Redesigning a minibinder against Asb130

Asb130 is a protein from Alphabaculovirus, and the sequence used here may be a single domain of it.

Target sequence: MFAFQYPVTGDYITVYFDMQNYYFYYNEIEKLLDSDSNRIKSSSKRRLVRKFKTAKFLLLADALLLLDCYTNTKPVKKFFKNSLLPVLRGYQKSYKKTL

The starting design was a helical minibinder of 86 residues: SEELTKKDKKAWYKFLIQLTYHVVKKGLSLEEAAKEIVKENSPEEVKYMLKAIKYGVENDPRFNERSKKLNREVYKLLKKEFKKKS

In silico complex, binder last:
Amino acid sequence: MFAFQYPVTGDYITVYFDMQNYYFYYNEIEKLLDSDSNRIKSSSKRRLVRKFKTAKFLLLADALLLLDCYTNTKPVKKFFKNSLLPVLRGYQKSYKKTL
Amino acid sequence: SEELTKKDKKAWYKFLIQLTYHVVKKGLSLEEAAKEIVKENSPEEVKYMLKAIKYGVENDPRFNERSKKLNREVYKLLKKEFKKKS
Repeated sequence: MFAFQYPVTGDYITVYFDMQNYYFYYNEIEKLLDSDSNRIKSSSKRRLVRKFKTAKFLLLADALLLLDCYTNTKPVKKFFKNSLLPVLRGYQKSYKKTL
Repeated sequence: SEELTKKDKKAWYKFLIQLTYHVVKKGLSLEEAAKEIVKENSPEEVKYMLKAIKYGVENDPRFNERSKKLNREVYKLLKKEFKKKS
């Protein structure tokens, strides 16, 4: 399993990776959004956030949808795109070469 | 130092796949997942998994200190469960 440090707060994101999908803890992502500048955009988005909270684990697509429920999430999205995902894609590429 | 063999790399990937399944899909703790992994695999395969985890913790530059700590914990749990079955 893997951990990545979010440079803005120093908080860690744990990632479970089965070589096909990335799984994130809802609570770890939610902690990155625990700021006055990160507000839920609407009532429909709040309902979606409650659904994600119940799931405990989120696929990457759902983690990104969770970020889209909040305002001012560009730093978190940039962290995923530039720091986290390139490392995991490297593992996935190495796995495919061993098949 | 020593590079992992193709067999060791396959054991590493198999371990990650099984760990992820047990924790994410079955809702197991790391200790419970380690117990199931030892049960599901031959003793030889578990030995290769232990080797691969230890090698990664000691040598993989993609592991930061938090990743090393997490994988040391799971290594200890898997080794403990393996010794119970041997």

The site spanned the target's N-terminal Met1, Phe2 and Ala3, a patch running from Tyr16 to Tyr23, and a helix bearing Tyr91 and Tyr95. The binder met it mainly with helix 1, helix 4 and the loop leading into helix 4. All structures and binding effects described here, however plausible, were computed and not measured. Each round edited the best design so far, called the parent sequence.

Round 1. The model suggested that Leu19Phe with Val23Ala left affinity far lower than before. Both helix 1 residues had rested against the target's Tyr16 and still did, with the new phenylalanine also reaching the target's Met1. Elsewhere, the binder's Leu30 lost Met1 while Val74 gained it, and a hydrogen bond to the target's Tyr91 passed from Asp60 to Trp12. Enlarging one side chain while shrinking its neighbor may have unsettled the fit, but neither edit could be blamed alone.

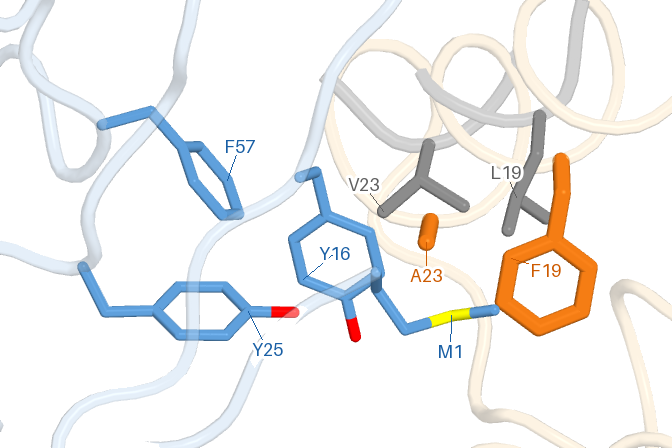
Leu19Phe and Val23Ala near the target's Met1, Tyr16, Tyr25 and Phe57, with old side chains gray, new ones orange and target residues blue. Throughout, dashed lines are the polar contacts of just the one model drawn; only those that persist from model to model count as bonds in the text.

Round 2. With Arg66Ile, predicted binding suffered badly. The helix 4 arginine had lain against the target's Ala3 and Tyr12, whereas the variant could not be placed on the target with confidence. A short, branched isoleucine may have lacked the reach or the positive charge that suits arginine to an aromatic neighbor.

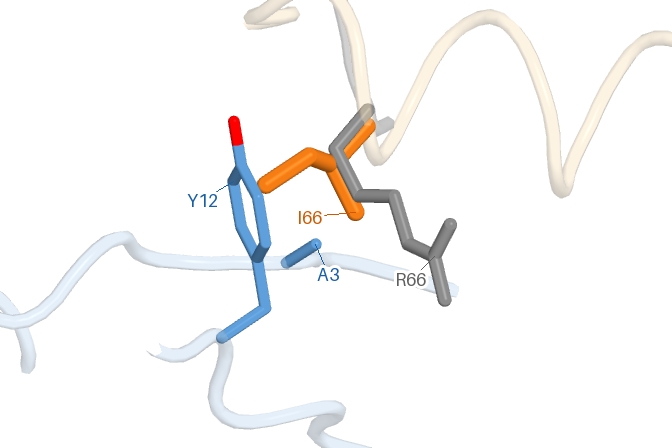
Arg66Ile, laid onto the parent's pose, beside the target's Ala3 and Tyr12.

Round 3. The Asn64Ala form of the binder was predicted to grip the target less tightly. From the loop before helix 4, asparagine had made a hydrogen bond to the backbone of the target's Ala3. Alanine only grazed that residue, so it probably gave up a polar contact with little in return.

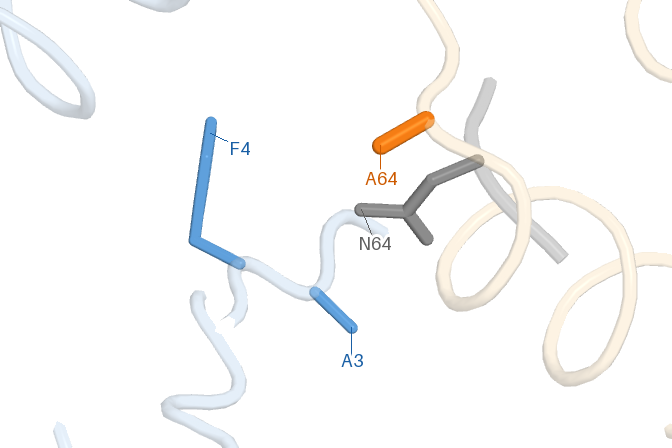
Asn64Ala beside the target's Ala3 and Phe4.

Round 4. Ser67Thr seemed to help binding in the model. Threonine kept this helix 4 position's hydrogen bond to the backbone of the target's Ala3 and added packing against the target's Phe2. The binder's Phe63 lost its hold on Phe2, while Val74 picked up the target's Met1. The likely benefit was an extra methyl group beside an aromatic ring, with the hydroxyl preserved. This variant became the parent sequence.

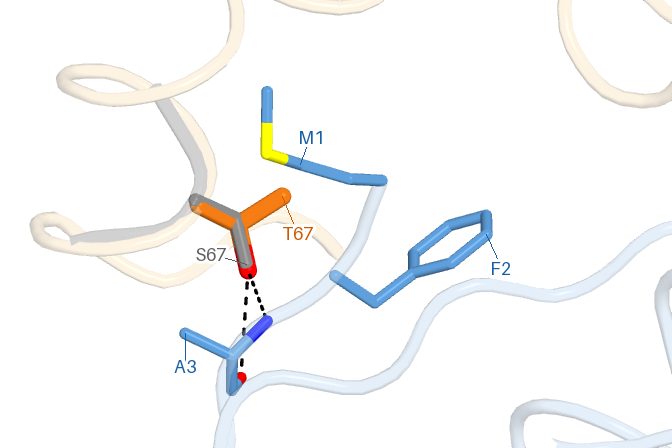
Ser67Thr beside the target's Met1, Phe2 and Ala3.

Round 5. Next came Asn64Ile, and predicted affinity was roughly maintained. The hydrogen bond to the target's Ala3 disappeared, but isoleucine nestled against the target's Ala3, Phe4 and Tyr12, and the binder's Phe63 regained the target's Phe2. Unlike alanine, it was apparently large enough to make up for the bond through packing. The parent sequence stayed.

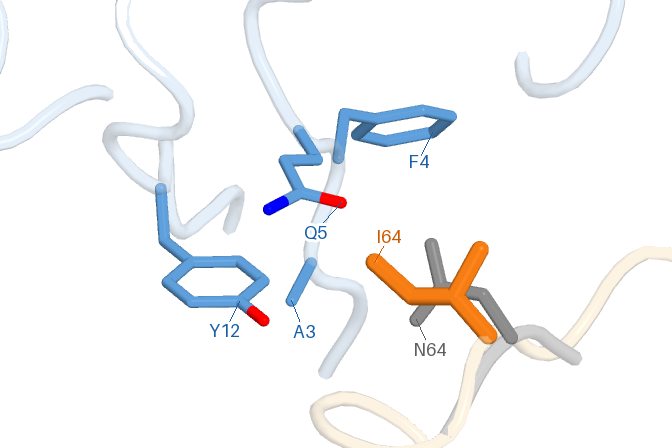
Asn64Ile near the target's Ala3, Phe4, Gln5 and Tyr12.

Round 6. The model suggested that Leu70Glu left affinity about where it was. Glutamate, like leucine, leaned on the target's Met1 from helix 4, although the binder's Val74 lost that contact. Its methylene groups may have supplied enough nonpolar surface here. The edit was not kept.

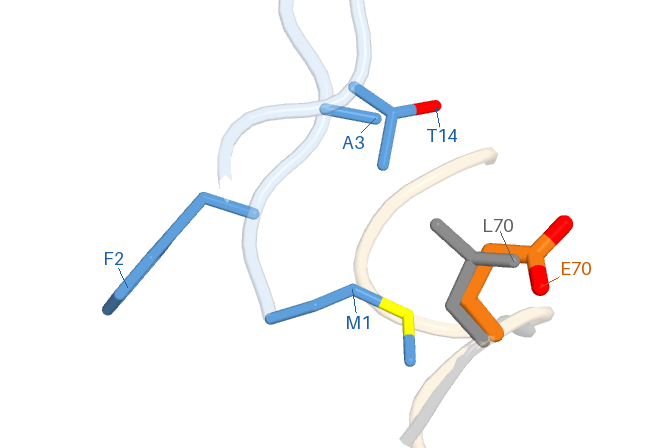
Leu70Glu near the target's Met1, Phe2, Ala3 and Thr14.

Round 7. As for Arg66Glu, computed binding suffered heavily. Arginine's contacts with the target's Ala3 and Tyr12 gave way to a complex with no reliable arrangement. Since both a nonpolar and an acidic replacement had fared poorly, arginine's length, its charge or both probably mattered.

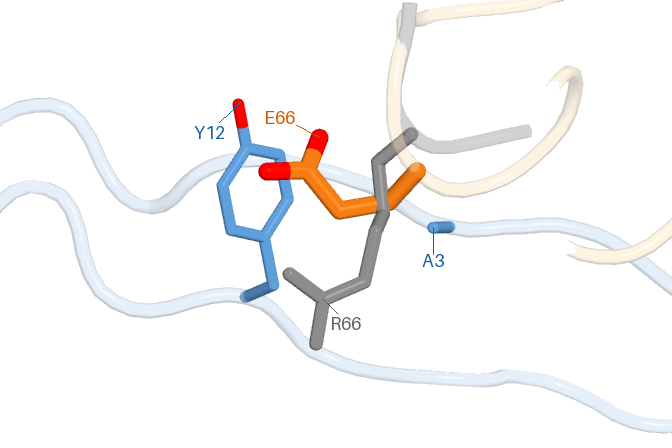
Arg66Glu, overlaid on the parent's pose, with the target's Ala3 and Tyr12.

Round 8. The form carrying Ile17Arg and Val24Leu was expected to hold the target far less tightly. In helix 1, Ile17 had touched the target's Asp18 and Met19, but arginine kept only Asp18. Leucine retained valine's contacts with the target's Tyr16, Tyr23 and Phe57 and added Tyr25. Meanwhile, the binder's Thr20 stopped packing against the target's Phe17, and Lys25 left the target's Tyr23. Lost nonpolar contact at position 17, crowding at position 24, or both could have been responsible.

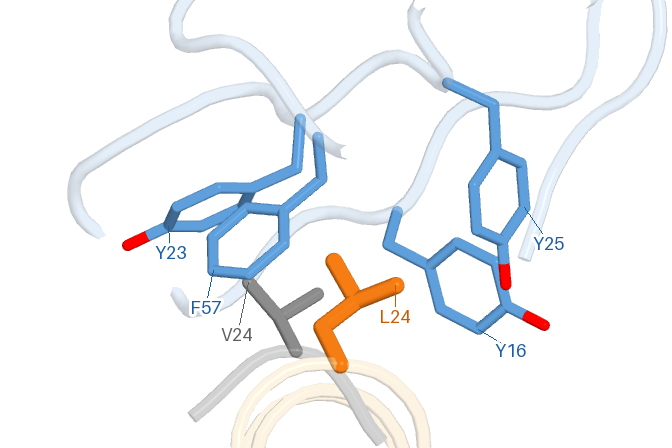
Val24Leu among the target's Tyr16, Tyr23, Tyr25 and Phe57.

Round 9. Thr67Ile appeared to hurt modelled binding severely. Isoleucine sat against the target's Phe2 and Ala3 but had no hydroxyl to bond with the Ala3 backbone, and the binder's Val74 lost the target's Met1. Serine and threonine had both made that bond, suggesting that extra packing paid off here only while the backbone kept its polar partner.

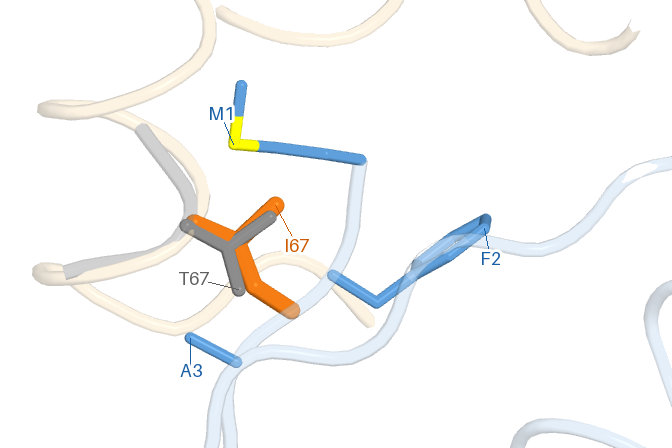
Thr67Ile beside the target's Met1, Phe2 and Ala3.

Round 10. Tyr13Ala followed, and predicted affinity worsened. From helix 1, tyrosine had covered the target's Met19, Ser94, Tyr95 and Thr98 and formed a hydrogen bond to the Tyr95 backbone. Alanine reached only the target's Met19 and Leu99. The binder's Trp12 gained the target's Tyr95, but Asp60 lost its bond to the target's Tyr91. A methyl group presumably could not replace a ring bridging the target's loop and helix.

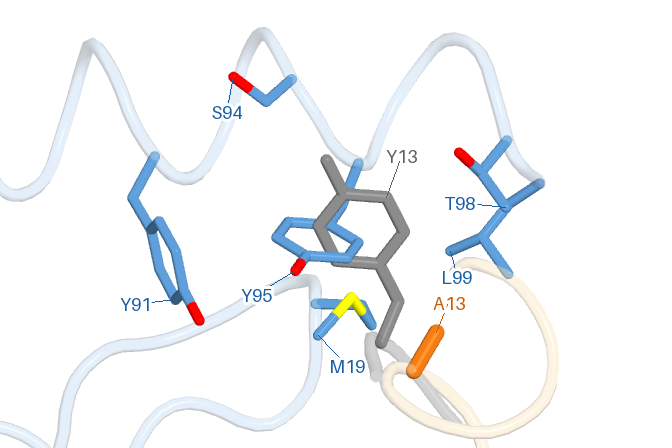
Tyr13Ala near the target's Met19, Tyr91, Ser94, Tyr95, Thr98 and Leu99.

Round 11. According to the model, Phe63Val left affinity lower than before. In the parent sequence this loop residue only brushed the target's Phe2 and Tyr91, and valine brushed Tyr91 alone. The binder's Arg62 gained a hydrogen bond to the backbone of the target's Gly90, while Val74 lost the target's Met1. Such light contacts explained little, though the ring may have filled space or supported the loop.

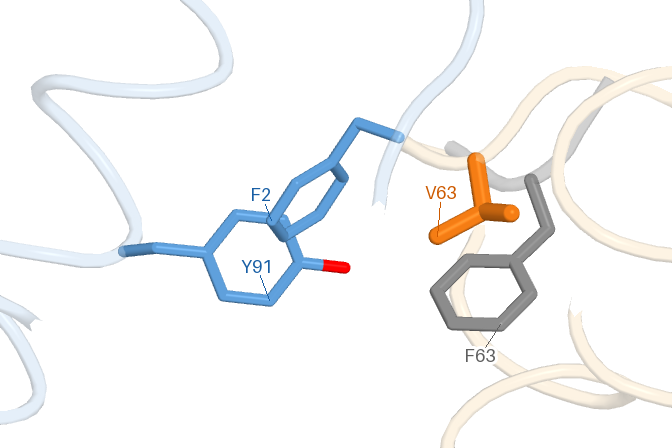
Phe63Val with the target's Phe2 and Tyr91.

Round 12. With Asn64Ser and Lys84Glu together, predicted binding improved. Serine kept asparagine's hydrogen bond to the backbone of the target's Ala3, using a shorter side chain. Position 84, at the end of helix 4, had no lasting target contact before or after, and the binder's Val74 lost the target's Met1. The contacts did not explain the gain, and neither edit was tested alone. Both entered the parent sequence.

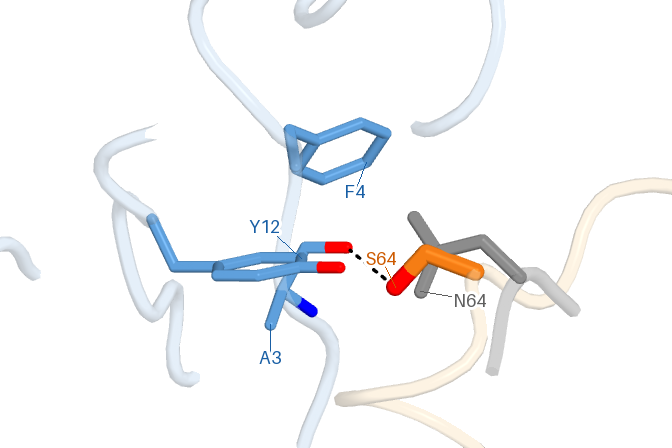
Asn64Ser near the target's Ala3, Phe4 and Tyr12.

Round 13. The His22Phe and Phe82Leu form was predicted to grip about as tightly as the parent sequence. These positions, in helices 1 and 4, made no steady contact with the target in either version, which probably explained the tolerance. The binder's Tyr13 gained the target's Thr98 and Ile17 lost the target's Tyr95. Neither edit was carried forward.

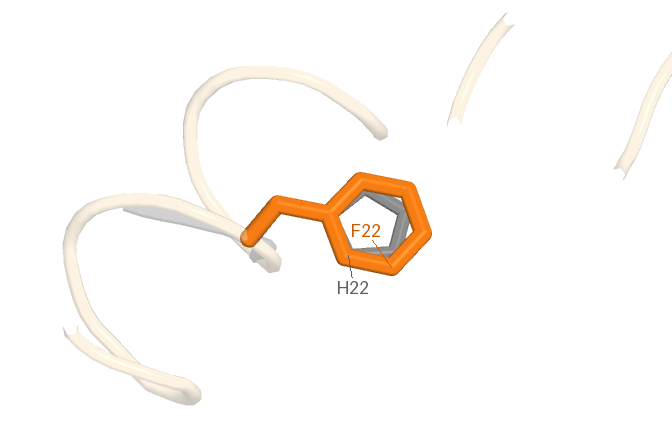
His22Phe, with no target residue close enough to be drawn.

Round 14. Lys76Glu seemed not to matter for computed binding. Neither side chain engaged the target from this spot on helix 4, so the charge reversal presumably had little to act on. The binder's Ile17 again lost the target's Tyr95, and the parent sequence stayed.

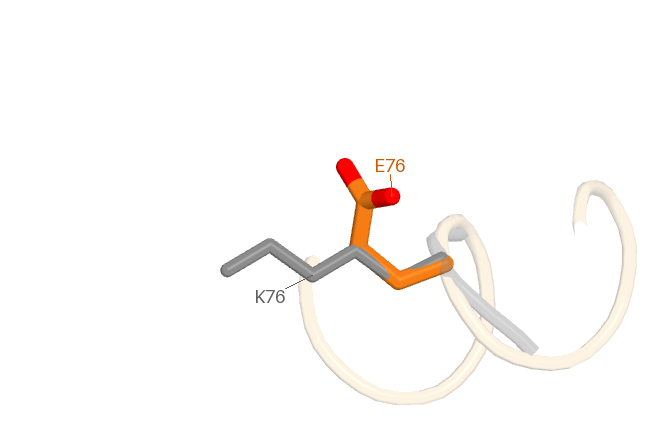
Lys76Glu, with no target residue near enough to show.

Round 15. Gly56Lys and Lys69Glu came next, and expected affinity held about steady. Neither position, in helix 3 and helix 4 respectively, had a persistent target contact before or after. The binder's Tyr13 traded the target's Ser94 for Thr98, Phe63 gained the target's Tyr91, and Ile17 lost the target's Tyr95. These shifts apparently balanced out, and the pair was not kept.

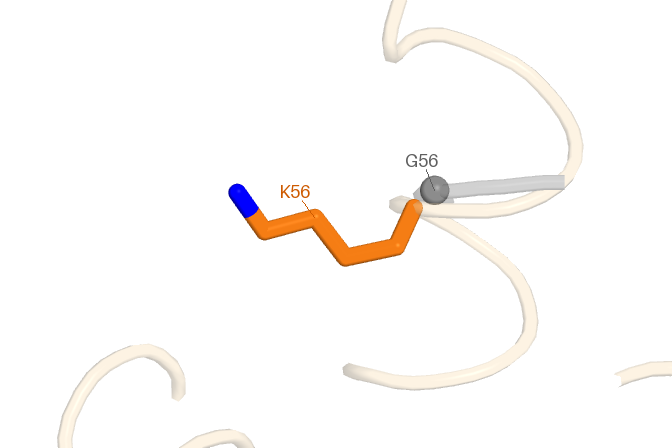
Gly56Lys, with no target residue within drawing range.

Round 16. The model suggested that Lys6Tyr with Ile17Glu left affinity far lower than before. Early in helix 1, lysine had scarcely reached the target's Thr98, whereas tyrosine packed against it and bonded to its backbone. The binder's Phe63 also gained the target's Tyr91. However, Ile17 had rested on the target's Asp18, Met19 and Tyr95, while glutamate merely skimmed Phe17, Asp18 and Met19. Lost packing and repulsion from Asp18 were plausible causes, although the edits were not separated.

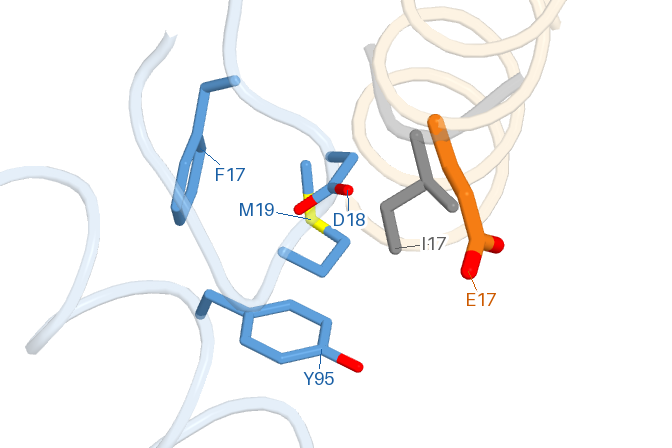
Ile17Glu near the target's Phe17, Asp18, Met19 and Tyr95.

The best design came from round 12 and carried Asn64Ser, Ser67Thr and Lys84Glu. It was predicted to bind better than the starting design, with a confidently modelled interface.

Final sequence: SEELTKKDKKAWYKFLIQLTYHVVKKGLSLEEAAKEIVKENSPEEVKYMLKAIKYGVENDPRFSERTKKLNREVYKLLKKEFKEKS

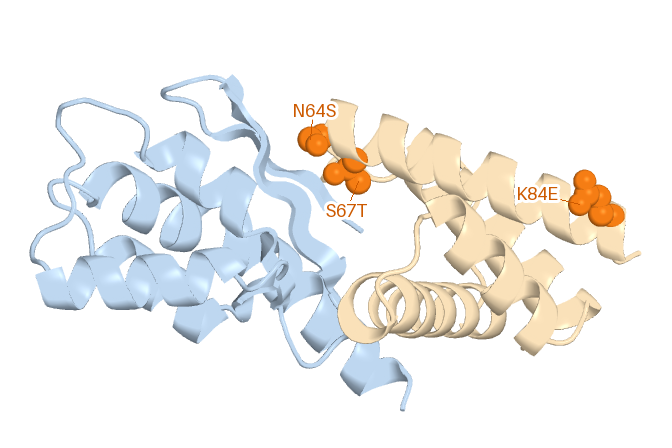
The whole final complex, with the target pale blue, the binder pale orange and side chains that differ from the start shown as orange spheres.

Against this target, the predictions favored a binder that supplied polar partners for the N-terminal backbone and packed closely around it. Threonine suited binder position 67, bonding to the target's Ala3 while touching Phe2, and a purely nonpolar replacement was costly. Binder position 64 did best as serine, alongside Glu84, and accepted asparagine or isoleucine more readily than alanine. The binder's Arg66 was best left against the target's Ala3 and Tyr12, and large aromatic side chains were preferred to smaller ones at binder positions 13 and 63.

Along helix 1, the predictions favored keeping the nonpolar Ile17, Leu19, Val23 and Val24 against the target's patch from Tyr16 to Tyr23. Charge at position 17 and size changes at the others looked worth avoiding, though all were tested only in pairs. The binder's Thr20, Asp60 and Asn71 made hydrogen bonds to the target's Phe17, Tyr91 and Met1 respectively, but were never edited. Binder positions 22, 56, 69, 70, 76 and 82 tolerated the changes tried, with no clear predicted gain.